The binder, an antibody Fv, covered a short, arginine-rich surface formed by two helices and the loop between them. The target was a Cro/CI family transcriptional regulator from Bacillales.

Target sequence: MLKNSVREFRARFRFSQQDLADKIGVTRQTIGLIEKGDYAPSVTLALKIAAAFEVPVEEVFRLEGEI

Starting design: VH: EVQLVESGGGLVQPGGSLRLSCAASGFTFSSYFMNWVRQAPGKGLEWVGEIFVASRDYTTHYAESVKGRFTISRDDSKNSLYLQMNSLKTEDTAVYYCARSEFGDDDSYYGDSDDVPWGQGTTVTVSS VL: DIVMTQTPLSLSVTPGQPASISCKSSQSLLRFKGRTLLNWVLQKPGQSPQRLIYEASNRDSGVPDRFSGSGSGTDFTLKISRVEAEDVGVYYCMQLLLPITFGQGTKLEIK

Every structure and every effect on binding described here was computed, and none was measured. The prefixes H: and L: mark the binder's heavy and light chains, and residues without a prefix belong to the target. Numbering is sequential along each chain and follows no antibody scheme.

At the outset, CDR-H2 met Arg7 and Ala11 on one helix, and CDR-L1 reached across to Asp19, Asp22 and Lys23. Both chains converged on Arg14 in the loop, which formed a salt bridge with H:Glu50.

## Round 1: L:L37Q

In this binder, L:L37Q was predicted to reduce binding. The CDR-L1 leucine had rested against Arg14, whereas the glutamine variant could not be placed reliably. A polar amide may have been a poor substitute for a nonpolar surface beside the arginine. The starting design remained the current lead.

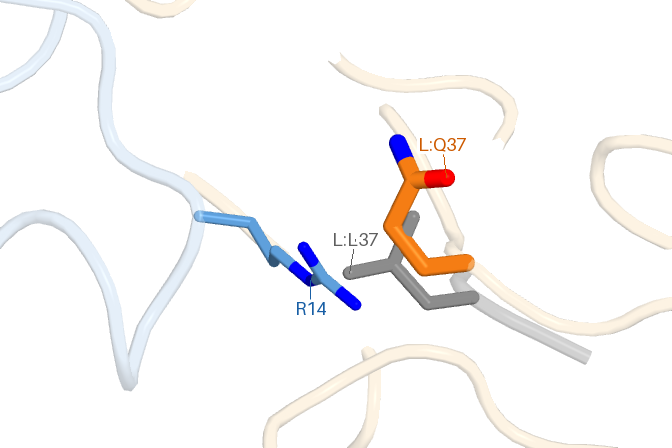
L:L37Q beside Arg14, with the old side chain in gray, the new one in orange and the target in blue. In every panel, a dashed line is a polar contact in that particular model; a bond that most other predictions lack is treated as absent in the text.

## Round 2: L:F32S

The modelled interaction with the target was essentially unaffected by L:F32S. The phenylalanine had lain across Asp19, Asp22 and Lys23, while serine reached only Asp19, with a hydrogen bond. L:Lys33 lost its salt bridge to Asp22 and L:Leu98 gained packing against Arg12. Gains and losses apparently cancelled, and the mutation was not kept.

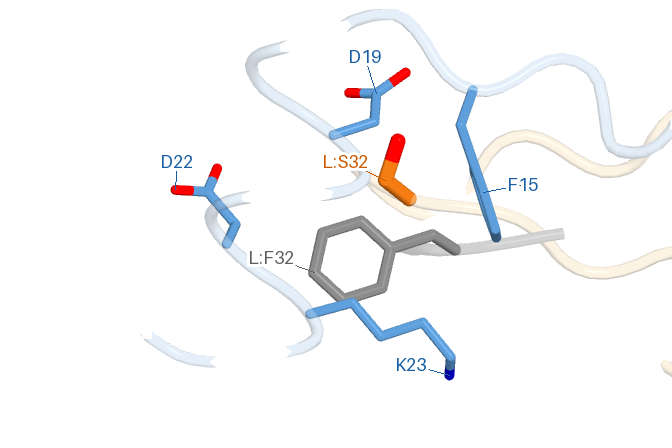
L:F32S with Phe15, Asp19, Asp22 and Lys23.

## Round 3: H:D57E

Scoring H:D57E suggested little change in predicted binding. Either acid in CDR-H2 formed a salt bridge with Arg7, so the extra methylene seemed to offer nothing. Aspartate stayed.

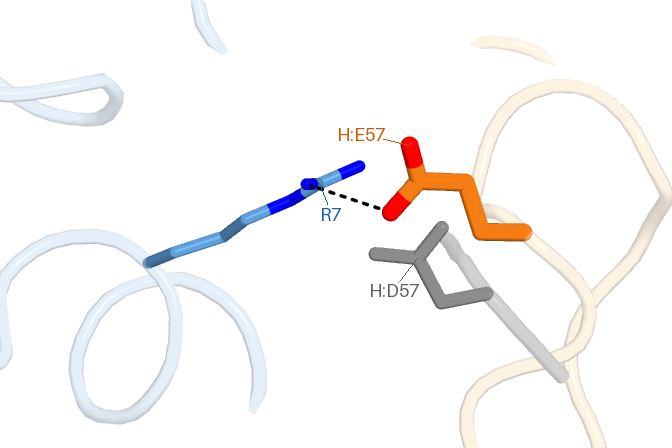
H:D57E beside Arg7.

## Round 4: L:L96Y

With L:L96Y, the binder's computed hold was neither tighter nor looser. This CDR-L3 residue kept its backbone hydrogen bond to Arg14, which may explain why a different side chain was tolerated. H:Arg56 lost its bond to the Arg7 backbone, and the current lead stood.

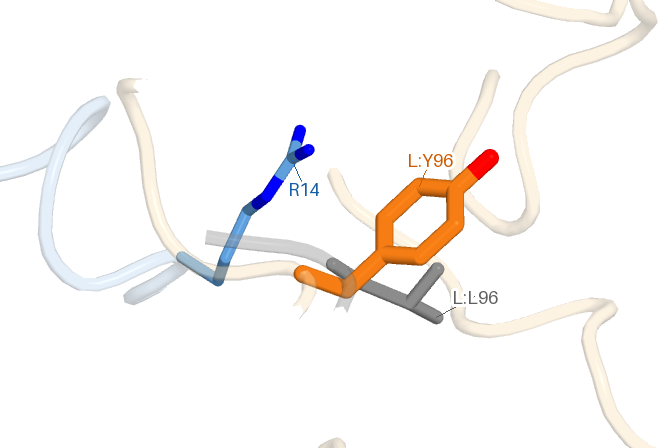
L:L96Y beside Arg14.

## Round 5: L:L98W

The L:L98W variant was predicted to bind far more weakly than the current lead. Leucine had tucked against Arg14 while its main chain hydrogen-bonded to that of Arg12. With tryptophan, no dependable binding mode emerged, perhaps because the indole was too bulky for so close an approach. Leucine was retained.

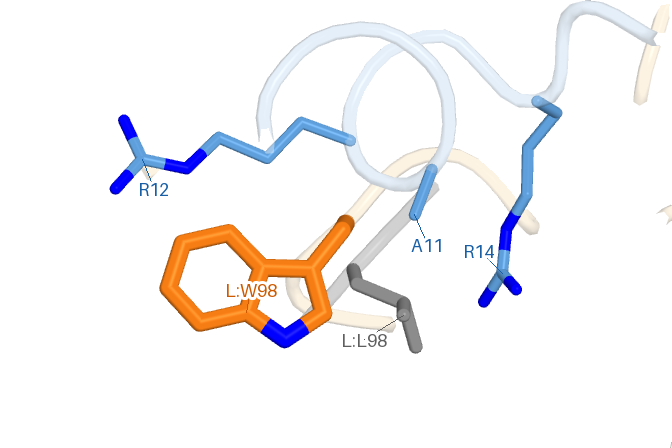
L:L98W with Ala11, Arg12 and Arg14.

## Round 6: L:I100V

The predicted effect of L:I100V, judged against the current lead, was neutral. Both side chains only grazed Arg14. A hydrogen bond from H:His61 to Glu8 appeared, as did packing between L:Leu98 and Arg12, but without evident benefit, and valine was not adopted.

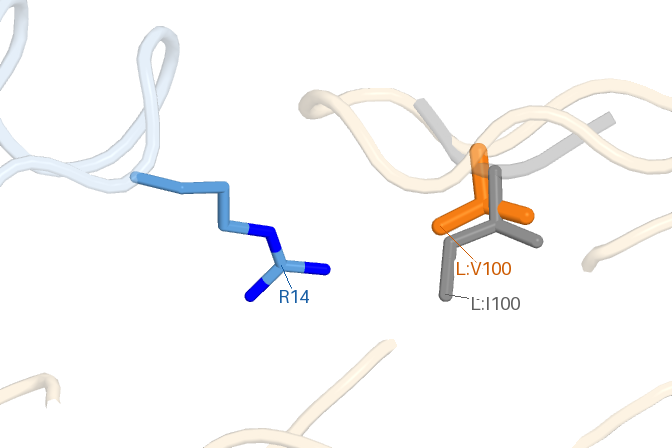
L:I100V near Arg14.

## Round 7: H:F33Y

In this binder, H:F33Y boosted predicted binding and was carried forward. Either ring in CDR-H1 made only marginal contact with Arg14, and the one gain was H:Arg56 settling against Arg7. The effect may have been indirect, since the contacts did not show what the hydroxyl contributed.

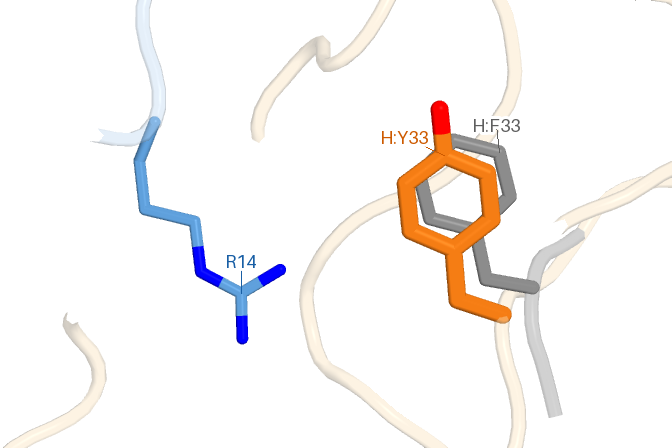
H:F33Y near Arg14.

## Round 8: H:R56S, H:D107S, L:L98F

With H:R56S, H:D107S and L:L98F together, the modelled interaction suffered. H:Ser56 gave up the arginine's contacts with Arg7, and H:Ser107 traded a salt bridge to Arg10 for contact with Arg14. L:Phe98 kept the main-chain bond to Arg12 but leaned on that residue instead of Arg14, which also lost L:Leu97.

New contacts from H:Asp106 to Ser16 and Gln17, and from L:Lys33 to Asp19, apparently did not compensate. No single mutation could be blamed, and all three were dropped.

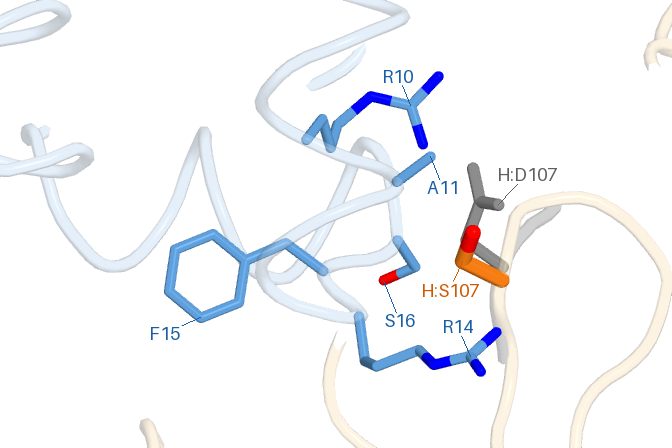
H:D107S with Arg10, Ala11, Arg14, Phe15 and Ser16.

## Round 9: H:S55Q, L:F32L, L:L98T

Scoring H:S55Q, L:F32L and L:L98T gave a prediction of much poorer binding, and none was kept. In the current lead, the H:Ser55 backbone bonded to Arg7, L:Phe32 covered Phe15, Asp22 and Lys23, and L:Leu98 engaged Arg12 and Arg14. Three parts of the interface thus changed at once, and the variant's placement was too uncertain to show which mattered.

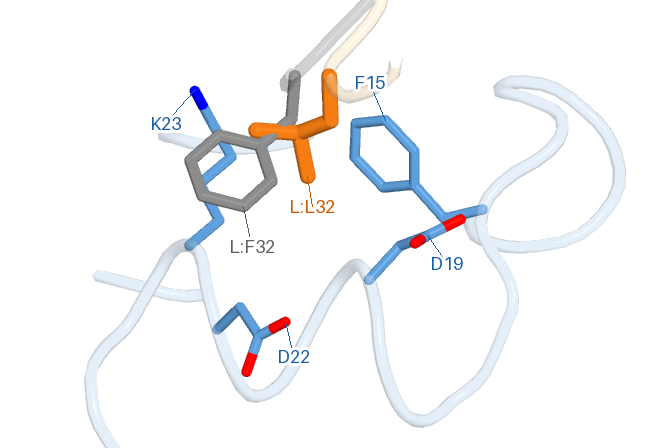
L:F32L with Phe15, Asp19, Asp22 and Lys23.

## Round 10: H:R56Y, H:S108D, L:L96D

After H:R56Y, H:S108D and L:L96D, the computed hold was far looser. The original residues had respectively engaged Arg7, brushed Ser16 and bonded to Arg14, but the variant had no trustworthy geometry. Acids can look attractive against an arginine-rich surface, yet burying one without a well-placed partner is costly. That was only one possible cause, and the set was discarded.

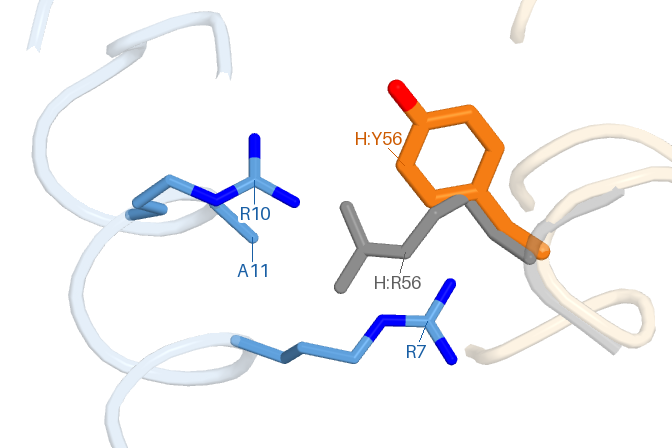
H:R56Y with Arg7, Arg10 and Ala11, the variant superimposed on the earlier design's pose.

## Round 11: H:F52L, H:D107F, L:R31M

The variant carrying H:F52L, H:D107F and L:R31M was expected to bind far more weakly than the current lead. H:Phe107 exchanged the Arg10 salt bridge for broad packing over Arg10, Ala11, Arg14, Phe15 and Ser16. However, H:Leu52 lost the ring's contact with Ala11, and H:Ser55 and H:Arg56 let go of Arg7.

L:Met31 lay against Phe13 and Phe15, whereas the arginine had bonded to the Arg14 backbone and paired with Asp19. The losses probably outweighed the new packing, and nothing was carried forward.

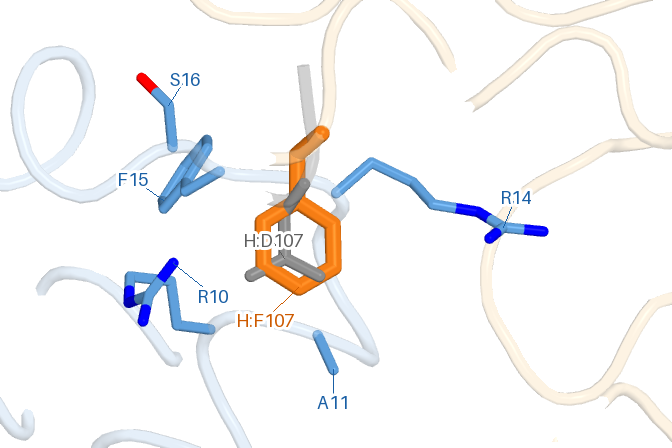
H:D107F with Arg10, Ala11, Arg14, Phe15 and Ser16.

## Round 12: H:S108H, L:L97D, L:L98Y

The predicted effect of H:S108H, L:L97D and L:L98Y was a large reduction in binding, leaving the current lead in place. H:Ser108 had been peripheral, but the two leucines had fitted against Arg12, Phe13 and Arg14. A charge and a larger ring plausibly spoiled that fit, although the new complex was too poorly defined to tell.

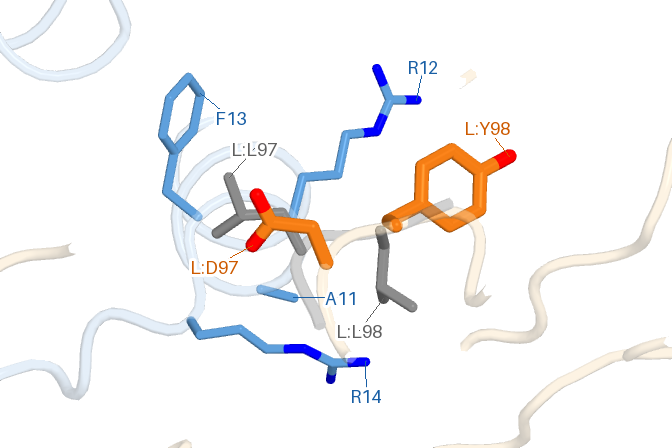
L:L97D and L:L98Y with Ala11, Arg12, Phe13 and Arg14.

## Round 13: H:S31K, H:D107L, L:F32P

Together, H:S31K, H:D107L and L:F32P boosted predicted binding, and all three entered the current lead. H:Leu107 replaced the Arg10 salt bridge with packing against Ala11, Arg14 and Phe15. L:Pro32 stayed on Phe15 and touched Asp19 in place of Asp22 and Lys23. Neither H:Ser31 nor H:Lys31 made a consistent contact, and H:Ser55 lost its bond to Arg7.

Leucine covering the nonpolar parts of this patch was an appealing explanation, but no variant isolated it.

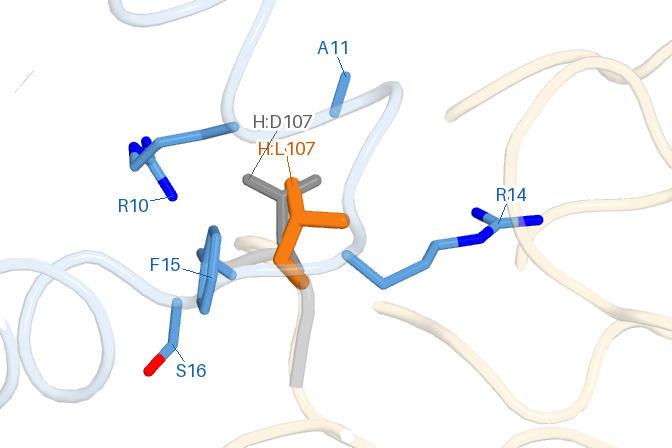
H:D107L with Arg10, Ala11, Arg14, Phe15 and Ser16.

## Round 14: H:R56W

With H:R56W, the modelled interaction benefited, and the variant became the current lead. The arginine had bonded to the Arg7 backbone but held a positive charge close to Arg7 and Arg10. Tryptophan lay against both and against Ala11, probably relieving repulsion while offering the broad aromatic face that arginines favor. H:Ser55 regained its bond to Arg7 and H:Leu107 reached Arg10, though H:His61 lost a bond to Glu8.

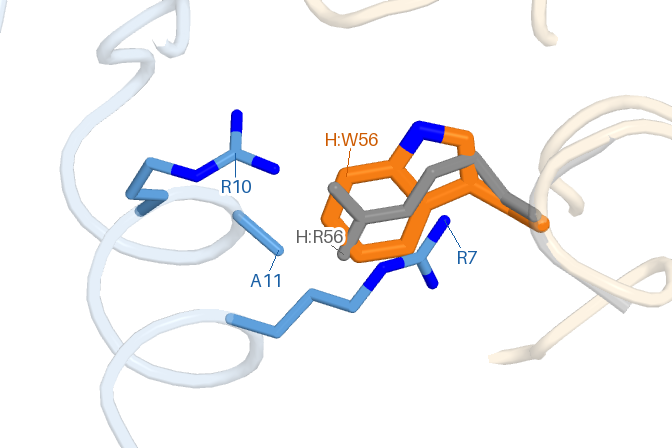
H:R56W with Arg7, Arg10 and Ala11.

## Round 15: H:F103S

Scoring H:F103S pointed to far poorer predicted binding. The CDR-H3 ring had pressed against Arg14, and serine found no lasting contact. H:Leu107 also came away from Arg10 and Ala11, and L:Leu97 from Arg14, suggesting that the ring supported the surrounding interface. Links gained from H:Asp57 to Arg7 and from L:Arg31 to the Phe13 backbone were apparently insufficient, and phenylalanine stayed.

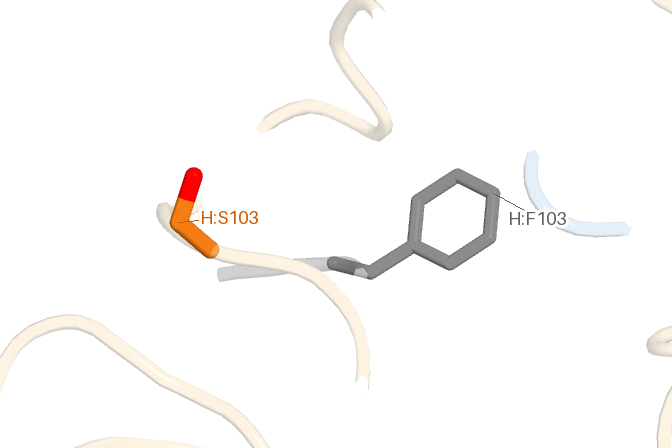
H:F103S, with the old binder superimposed on the new pose and no target residue close enough to draw.

## Round 16: H:Y33D

With H:Y33D, the computed hold was looser, and tyrosine was retained. Aspartate, like tyrosine, only skirted Arg14, and it formed no salt bridge. The contacts left the result unexplained, although a ring here may have helped shape the neighbouring loops.

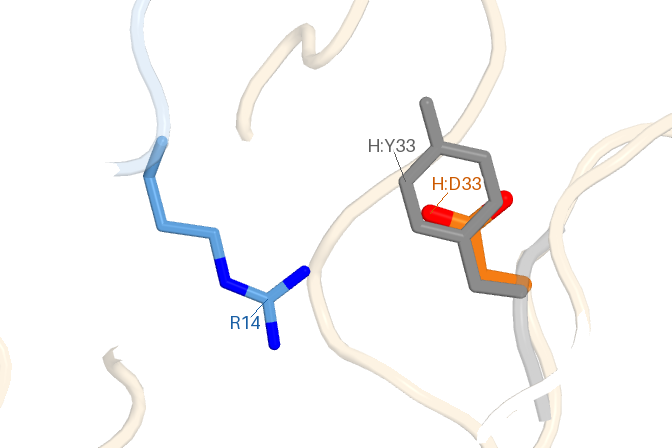
H:Y33D near Arg14.

## The resulting design

The best design was that of round 14, carrying H:S31K, H:F33Y, H:R56W, H:D107L and L:F32P. It was predicted to bind far better than the starting design, with a confidently modelled interface.

Final design: VH: EVQLVESGGGLVQPGGSLRLSCAASGFTFSKYYMNWVRQAPGKGLEWVGEIFVASWDYTTHYAESVKGRFTISRDDSKNSLYLQMNSLKTEDTAVYYCARSEFGDDLSYYGDSDDVPWGQGTTVTVSS VL: DIVMTQTPLSLSVTPGQPASISCKSSQSLLRPKGRTLLNWVLQKPGQSPQRLIYEASNRDSGVPDRFSGSGSGTDFTLKISRVEAEDVGVYYCMQLLLPITFGQGTKLEIK

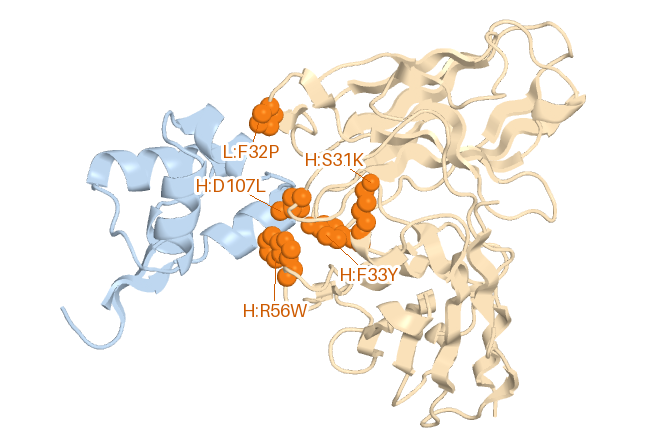
The whole final complex, with the target in pale blue, the binder in pale orange and side chains that differ from the start as orange spheres.

## What the predictions favored

The predictions favored enclosing Arg14 with a salt bridge from H:Glu50, a backbone hydrogen bond from L:Leu96, and nonpolar walls from H:Phe103, H:Leu107, L:Leu37, L:Leu97 and L:Leu98. Single mutations argued against polar replacements for H:Phe103 or L:Leu37, and against a residue as large as tryptophan in place of L:Leu98.

Over Arg7, Arg10 and Ala11, they preferred tryptophan to a like-charged arginine at H:56, with H:Phe52 and the H:Ser55 backbone alongside. At H:33, tyrosine did better than phenylalanine or aspartate, for reasons that remained unclear.

The final interface also paired H:Asp106 with Arg10 and L:Lys33 with Asp19, though neither binder position was varied. H:57, L:32, L:96 and L:100 each tolerated a substitution. Every variant that introduced an additional acid fared worse, albeit usually alongside other mutations, so the predictions favored close aromatic and aliphatic packing around these arginines over simply adding negative charge.